Our starting design is an antibody Fv that sits against helices and a connecting loop of a bacterial chorismate mutase, with both of its chains making contact. Every structure and outcome we will discuss is computed, and none has been checked by experiment.

Here is the target: MNDDQNTTTSLDLAKIREDIDSVDQQIQQLINRRARLAEAVAKAKFASEENPLFYRPEREAQVLRNVMERNEGPLSDTTMARLFREIMS

And here is the starting antibody: VH: QVQLVQSGAEVKETGESLNISCKVSGNSFDYYKVSWVRQMPGNGLEWMGRIVLSNSYTNYRPSFQGHVTISADKSTSTAYLQWRSLKASDTAMYYCARVGPEYDDDGETLPGFAIWGQGTMVTVSS VL: EIVMTQSPLTLPVTPGAPASISCRSSQSVYLPGVGDMLDWYLQKPGQSPQLLIYLGSKRFSGVPDRFSGSGSGTDFTLKISRVEAEDVGVYYCMQFLDTVDFGQGTRLEIK

Co-folded model of the target and the binder:
């Protein structure tokens, strides 16, 4: 009988799935928090009477390059950059 | 200043094992990525793979997967390129090169290989 | 894997004359939001490669302004406005979206 081995394997998988679910919720919260900060930046630019591009292509590129440089995997640098660009848009 | 210092030239025979090294000196290790590049005699440059020093996560060019092993020792900031059994076709110059925290004159990050090791010549005879 | 094709493979140039090297990729090397993931390197005789141009057109620190890069997507050009003796070596284009692929190299020679 493999009950102890099966129970340990099932417990390990269930814990991993629970951890993934928790991480997914944190990602959702952080993306929305980031969106609220981006809105605050836009409002601050209007209050200062700048006629704004709400974002600057040069600054976007710099952010994405920094994301790639800091990335340690397992996702590739370019995958991480694509994800962040979606988040920023 | 960050430098990549490679181990010395090697003269080996077919079937022998080999481990050559690339030591990173200078800055932080948090996200250094070290690539290995092969240059066969009279030929161009060929990317072999890369390793993230902090966690040893490794990417290989598919044609090198299983033929060499790229590894790292983060306590010594050293990347390695290893063969279990050398072939005559492994005769080449091997460079390490770094992607990571380097900046241009304007302070913007660089995505390419700004820093290269001096090269390790490996000669394999039968 | 992206095939990078350089032309010409050998480029004899009179000192002071301009030089132009072409690099074409089998698929786009453009990364949205970042730019073209395309570098140029020079390997002088007996030396390690050195970075000249990154992101298709940006000069690396210390590179003379006689070197320039242009192009986008799949078609890139490195130009040297006035070739000097110290420019002798092999020039490589390189793409690095996920894997890294070099062109076969262009040997620049003074004649």
């Amino acid at each position: 009988m493999n009950d102890d081995q099966n129970t340990t394997t099932s417990l390990d998988l269930a814990k991993i799935r629970e951890d993934i679910d928790s991480v997914d919720q944190q990602i959702q919260q952080l993306i929305n928090r980031r969106a609220r900060l981006a809105e605050a930046v836009a409002k601050a630019k209007f209050a200062s009477e700048e006629n704004p591009l709400f974002y600057r292509p040069e600054r976007e590129a710099q952010v994405l390059r920094n994301v790639m440089e800091r990335n340690e995997g397992p996702l590739s640098d370019t995958t991480m950059a694509r994800l962040f660009r979606e988040i920023m848009s | 200043q960050v430098q990549l210092v490679q181990s010395g030239a090697e003269v080996k025979e077919t079937g022998e094992s080999l481990n050559i090294s690339c030591k990173v000196s200078g800055n932080s290790f948090d996200y250094y990525k070290v690539s290995w590049v092969r240059q066969m005699p009279g030929n161009g440059l060929e990317w072999m793979g890369r390793i993230v020093l902090s966690n040893s996560y490794t990417n290989y060019r598919p044609s090198f997967q299983g033929h060499v092993t790229i590894s790292a020792d983060k306590s010594t900031s050293t990347a390695y390129l290893q063969w279990r059994s050398l072939k005559a076709s492994d005769t080449a110059m091997y460079y390490c090169a770094r992607v990571g925290p380097e900046y241009d004159d304007d302070g913007e990050t660089l995505p390419g290989f700004a820093i290269w090791g001096q090269g390790t010549m490996v000669t394999v005879s039968s | 894997e992206i095939v990078m094709t350089q032309s010409p493979l050998t480029l004899p140039v009179t000192p002071g004359a301009p030089a132009s090297i072409s690099c074409r990729s089998s698929q786009s090397v453009y990364l949205p939001g970042v730019g073209d993931m395309l570098d140029w390197y020079l390997q002088k005789p007996g030396q390690s490669p050195q970075l000249l141009i990154y992101l298709g057109s940006k000069r690396f620190s210390g590179v003379p302004d006689r070197f320039s890069g242009s192009g986008s997507g799949t078609d890139f050009t490195l130009k040297i406005s006035r070739v000097e003796a110290e420019d002798v070596g092999v020039y490589y284009c390189m793409q690095f979206l996920d894997t890294v692929d070099f062109g076969q190299g262009t040997r620049l020679e003074i004649k």

Numbering runs sequentially along each chain. Heavy-chain CDR-H1 and CDR-H2 meet the target around its E72 loop, CDR-H3 reaches target R65 and N66, and the light chain lies over target L64, M68 and T78. Each candidate is compared with its parent, the best design so far.

We begin with light-chain P32Y/G33E. P32 rests on target R85, while G33 grazes target A61, L64 and R85. The pair is predicted to be very harmful. No reliable pose emerges, perhaps because this turn needs the backbone shapes that proline and glycine allow.

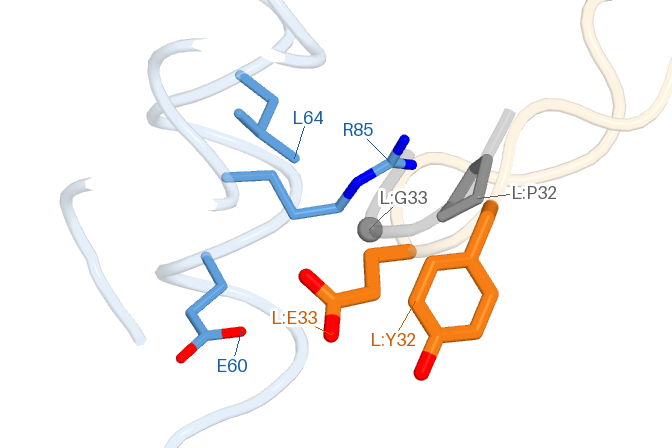
Light-chain P32Y/G33E near target E60, L64 and R85, with old side chains gray, new ones orange and target residues blue. Here and below, any dashes link polar atoms that lie close in one sampled model; the text goes by what most predictions agree on, which may be fewer bonds.

Now take light-chain L31E/F96Y. L31 lies against target M68, T78 and R82, and F96 has no consistent partner. This candidate is predicted to be harmful. Its placement is uncertain, but a charge beside the target's greasy methionine could be costly.

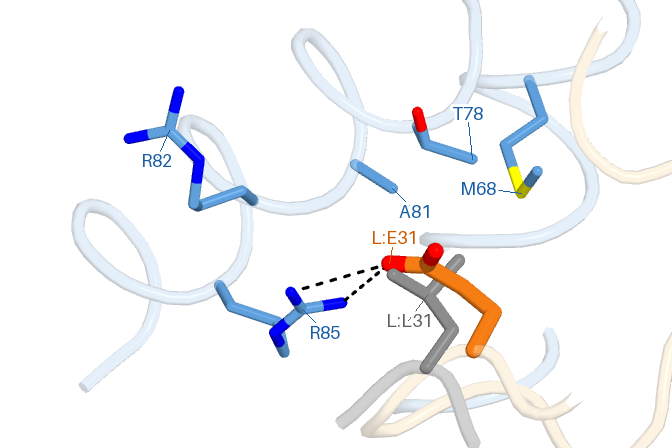
Light-chain L31E among target M68, T78 and R82.

Next, heavy-chain T109N comes with light-chain P32A. The threonine hydrogen-bonds to target R65 and N66 and touches E69; the proline touches target R85. Together they are predicted to do harm. Alanine still reaches R85, but asparagine merely leans on R65, and heavy-chain Y31 loses target E69. The missing hydrogen bonds may be responsible.

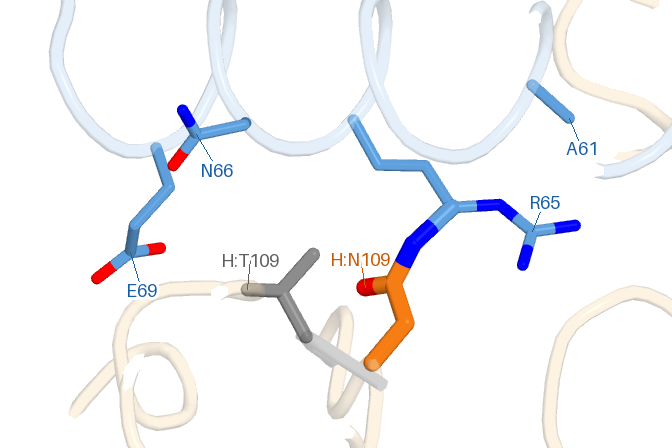
Heavy-chain T109N beside target R65, N66 and E69.

What about heavy-chain G100K with light-chain G33Y? The first glycine brushes target E69, the second target A61, L64 and R85. The predicted effect is harmful. The antibody cannot be placed with confidence, possibly because one or both sites lack room for a large side chain.

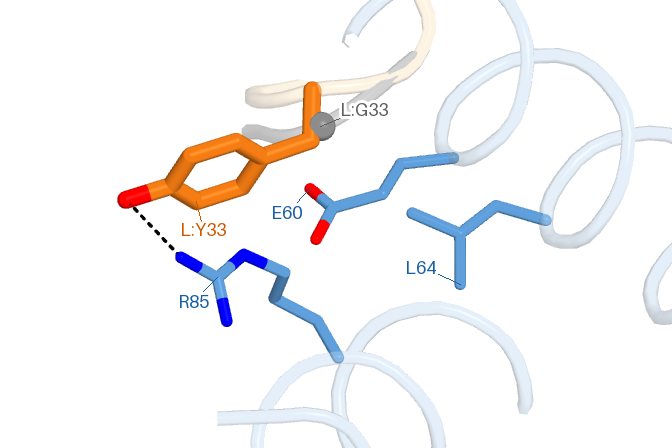
Light-chain G33Y near target E60, L64 and R85.

Consider heavy-chain P101H with light-chain V34L. P101 skims target E69, and V34 sits on target L64 and R65. These substitutions are predicted to be harmful. Histidine still only skims E69, while leucine adds target A61 and M68, and light-chain L55 loses R65. Those mixed changes offer no clear explanation.

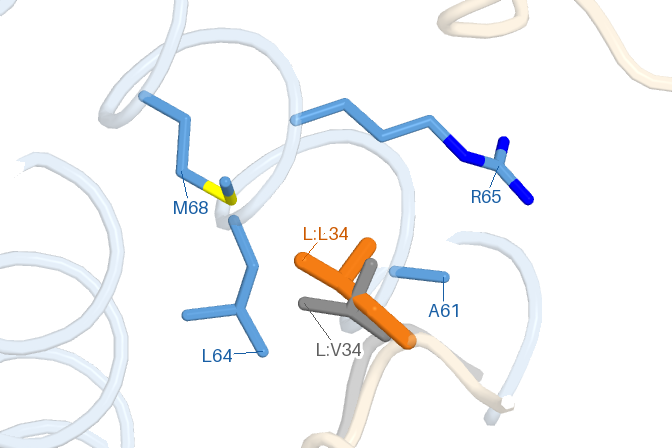
Light-chain V34L with target A61, L64, R65 and M68.

Heavy-chain T109S with light-chain V34F alters that same valine, along with the threonine bonded to target R65 and N66. The combination is predicted to be severely harmful. There is no trustworthy pose to inspect, though both enlargements of V34 fit the idea that space there is limited.

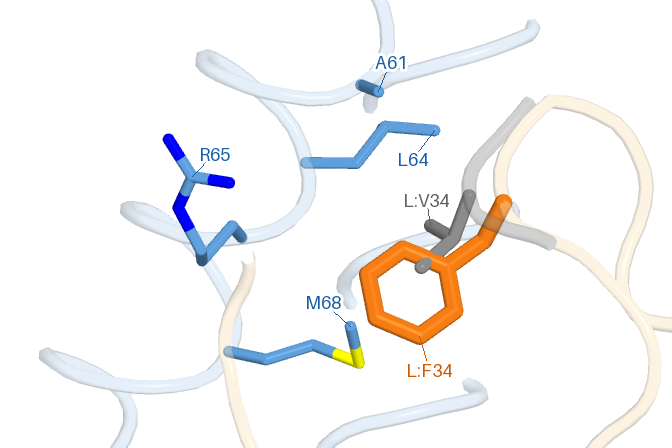
Light-chain V34F with target A61, L64, R65 and M68.

Over in CDR-H1 we have heavy-chain D30R/Y31Q. D30 hardly reaches target E72, whereas Y31 lies across target E69, R70 and E72. This pair is predicted to be harmless, with no gain. Arginine lands near the like-charged target R70 and glutamine holds no steady contact, so the tyrosine's packing seems dispensable.

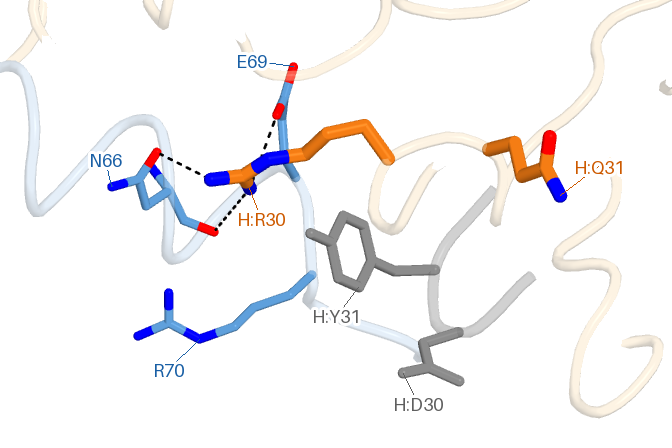
Heavy-chain D30R/Y31Q near target N66, E69 and R70, with the old binder overlaid on the new pose.

Heavy-chain Y57L with light-chain L31Y replaces a ring on target G73 and P74 and a leucine on target M68, T78 and R82. The prediction is that this is very harmful. No dependable pose results. The target's loop may prefer a flat ring, its helical patch a smaller side chain, or both.

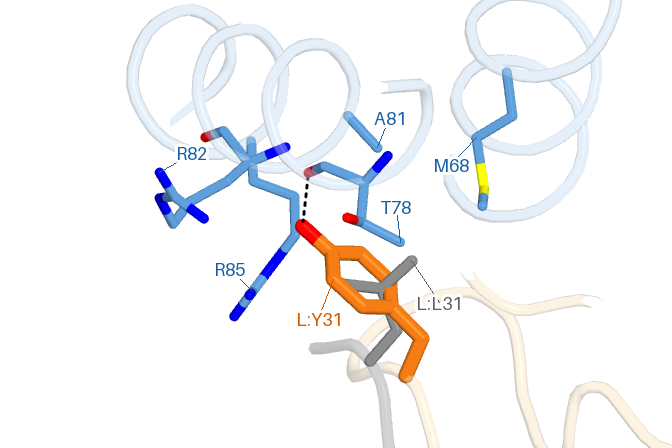
Light-chain L31Y among target M68, T78 and R82.

Heavy-chain E108I and light-chain L55V both concern target R65, which forms a salt bridge with the glutamate and touches the leucine. The predicted effect is neutral. Both interactions fade, as do light-chain contacts with target R85 and S76. Meanwhile heavy-chain V99, D106 and L110 pick up target E69, R59 and N66, which may compensate.

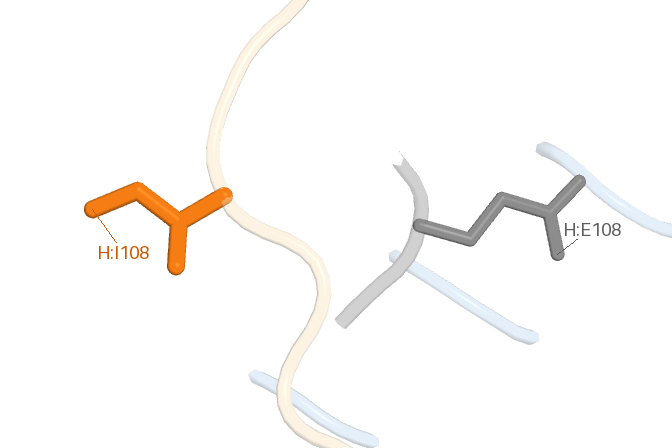
Heavy-chain E108I, with the old binder overlaid on the new pose.

Now try heavy-chain K33R/E108S. K33 hydrogen-bonds to the backbone of target M68 and N71 and pairs with D77; E108 pairs with target R65. This is predicted to be harmless, and the parent stays. Arginine bridges target E69 and D77, and light-chain D98 gains bonds to the target backbone, perhaps offsetting lost contacts with target R65 and R82.

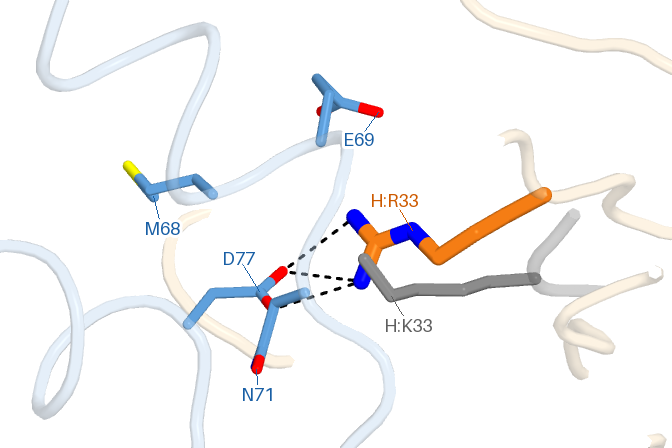
Heavy-chain K33R among target M68, E69, N71 and D77.

Heavy-chain Y32F/P111T changes two residues with no steady hold on the target. The pair is predicted to be helpful, and becomes the parent. Phenylalanine only grazes target E69, but the threonine's backbone bonds to target R65. Heavy-chain K33 and L110 gain contacts with target E69, and heavy-chain T109 with target Q62, while heavy-chain Y31 and light-chain D98 give up some of theirs. Removing the proline may let CDR-H3 settle along the helix.

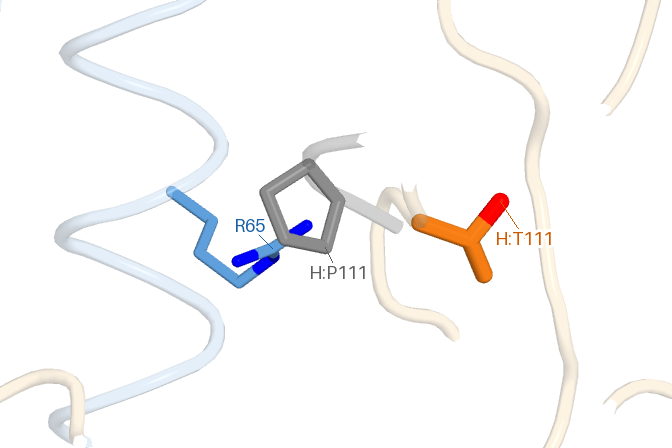
Heavy-chain P111T beside target R65, with the old binder overlaid on the new pose.

On this parent comes light-chain L31I/D98S. L31 touches target M68 and T78, and D98 hydrogen-bonds to target T78 and the backbone of D77 and T78. The candidate is predicted to be very harmful. Isoleucine keeps only M68, serine lets go altogether, and heavy-chain contacts shift. Losing the grip around T78 is a plausible cause.

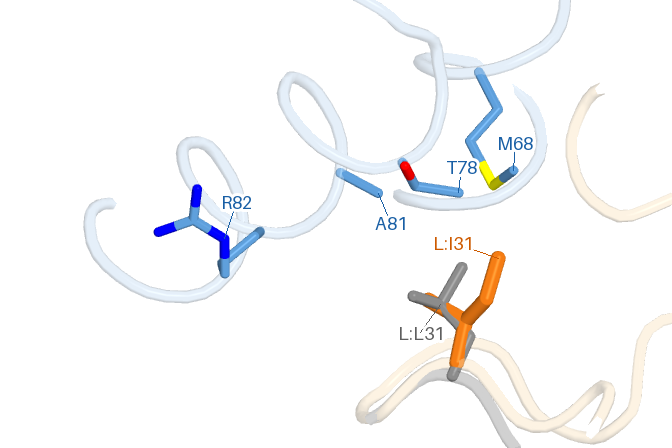
Light-chain L31I among target M68, T78, A81 and R82.

Heavy-chain F32Y with light-chain K58E restores tyrosine where phenylalanine grazes target E69, and reverses a charge that has no steady partner. It is predicted to be harmless, leaving the parent in place. Neither position changes its contacts, though heavy-chain Y31 loses target E72. Unless K58E masks a loss, the earlier gain probably came from heavy-chain P111T.

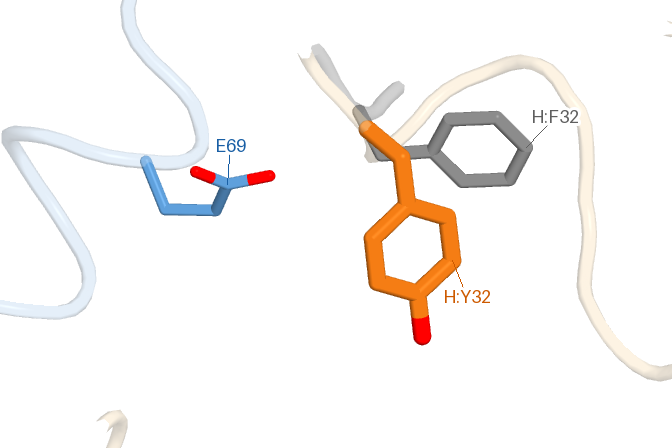
Heavy-chain F32Y beside target E69.

In heavy-chain K33Q/T109Q, the lysine being replaced bonds to target M68, E69, N71 and D77, and the threonine rests on target Q62. Here the predicted harm is large. The pose is unresolved, but since arginine is tolerated at position 33, losing the positive charge facing D77 is a reasonable suspect.

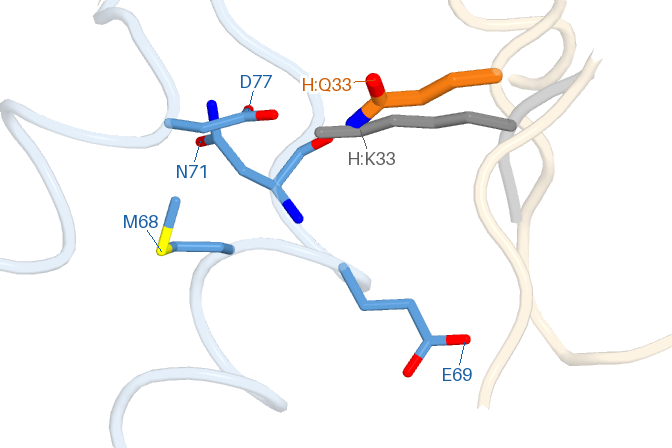
Heavy-chain K33Q among target M68, E69, N71 and D77.

Turn to heavy-chain P101Y/L110P. P101 has no lasting contact in this parent, while L110 lies on target N66 and E69 and bonds through its backbone to R65. These substitutions are predicted to be helpful, and both are carried forward. Tyrosine just brushes target N66 and E69, and proline nestles against those two and R65. The heavy-chain E108 backbone gains bonds to target Q62 and N66, and heavy-chain D106 settles on target R59. Proline may stiffen a well-fitting loop, although we cannot separate the two substitutions.

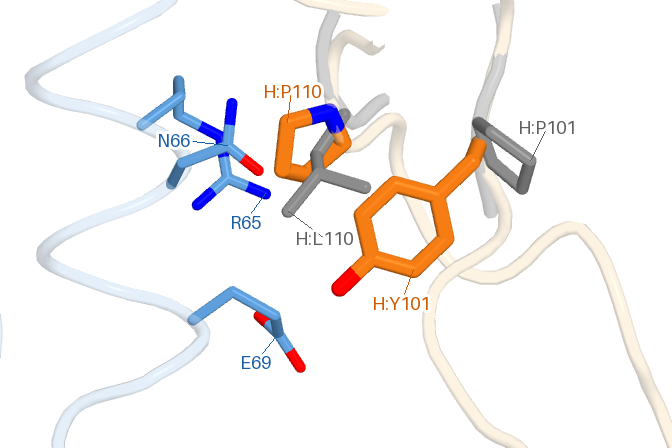
Heavy-chain P101Y/L110P beside target R65, N66 and E69.

Heavy-chain K33R returns, now with light-chain K58T. K33 holds target M68, N71 and D77, and K58 has no regular contact. The result is predicted to be neutral. Arginine keeps M68 and D77 and trades N71 for a salt bridge to target E69, suggesting that either positive side chain will serve.

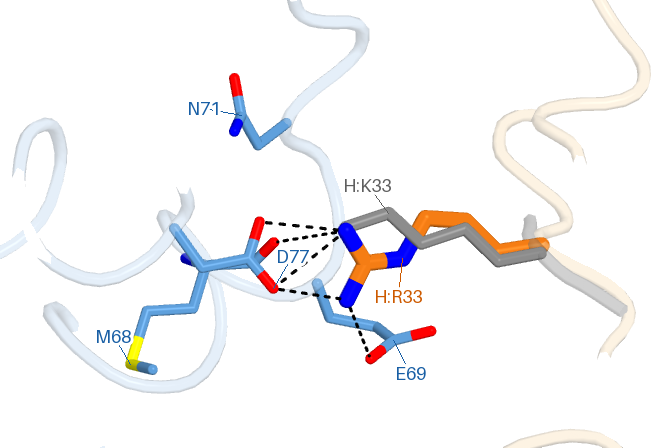
Heavy-chain K33R with target M68, E69, N71 and D77.

Then there is heavy-chain T109Y with light-chain L97V. T109 now hydrogen-bonds to target Q62, and L97 leans on target T78. This candidate is predicted to be harmful. Tyrosine touches Q62 without the bond, valine scarcely reaches T78, and hydrogen bonds elsewhere to target A61, Q62 and D77 disappear. Both chains appear to loosen.

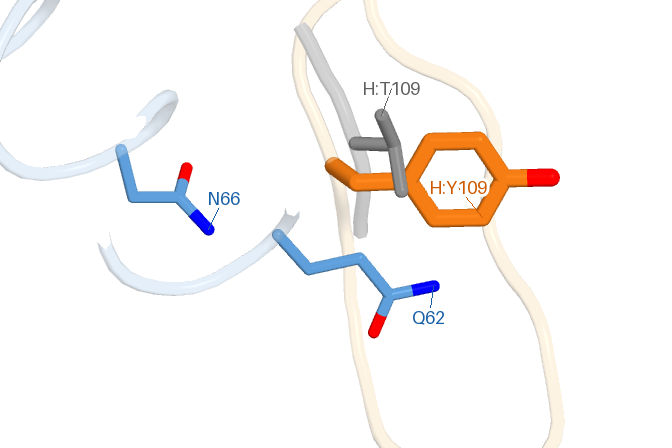
Heavy-chain T109Y beside target Q62 and N66.

Heavy-chain D104T/E108S removes two acids. D104 hydrogen-bonds to target Q62, and the E108 backbone to target Q62 and N66. The change is predicted to be harmless, but is not kept. Threonine only grazes Q62, while serine preserves both bonds, presumably because they do not depend on the side chain.

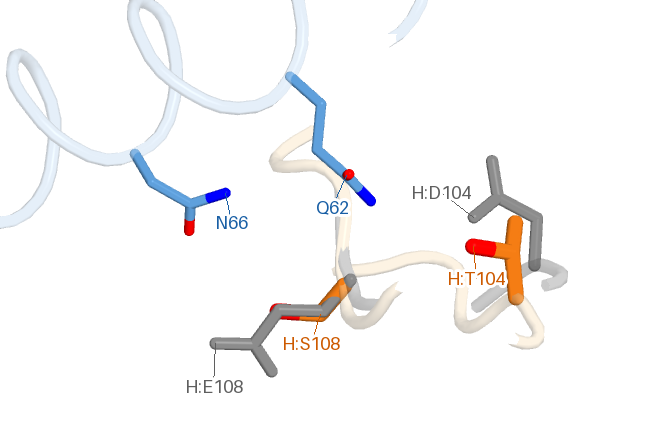
Heavy-chain D104T/E108S beside target Q62 and N66.

The best design overall therefore carries heavy-chain Y32F/P101Y/L110P/P111T. It is predicted to be far better than the start, with moderate confidence in the modelled interface.

Here is its sequence: VH: QVQLVQSGAEVKETGESLNISCKVSGNSFDYFKVSWVRQMPGNGLEWMGRIVLSNSYTNYRPSFQGHVTISADKSTSTAYLQWRSLKASDTAMYYCARVGYEYDDDGETPTGFAIWGQGTMVTVSS VL: EIVMTQSPLTLPVTPGAPASISCRSSQSVYLPGVGDMLDWYLQKPGQSPQLLIYLGSKRFSGVPDRFSGSGSGTDFTLKISRVEAEDVGVYYCMQFLDTVDFGQGTRLEIK

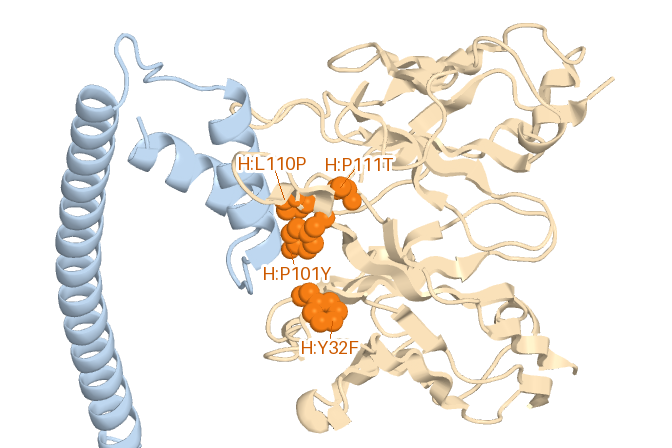
The whole final complex, with the target pale blue, the binder pale orange and side chains that differ from the start as orange spheres.

So what does this target want? The predictions favor a CDR-H3 that follows the helix at target Q62, R65 and N66, with backbone hydrogen bonds from heavy-chain 108 and 111, proline packing at 110 and a small polar threonine at 109. They favor a positive side chain at heavy-chain 33 facing target D77, and keeping the heavy-chain Y57 ring over target G73 and P74. On the light chain they favor aliphatic L31, V34 and L97 against target L64, M68 and T78, a compact P32 and G33 turn, and D98 hydrogen-bonding at target T78.

The side chains at heavy-chain 30, 31 and 108 and light-chain 58 look negotiable. Because substitutions came in pairs, individual blame remains an inference, but the predictions argue against adding bulk or charge to light-chain CDR-L1, neutralizing heavy-chain 33, or shortening the residues that hold target T78.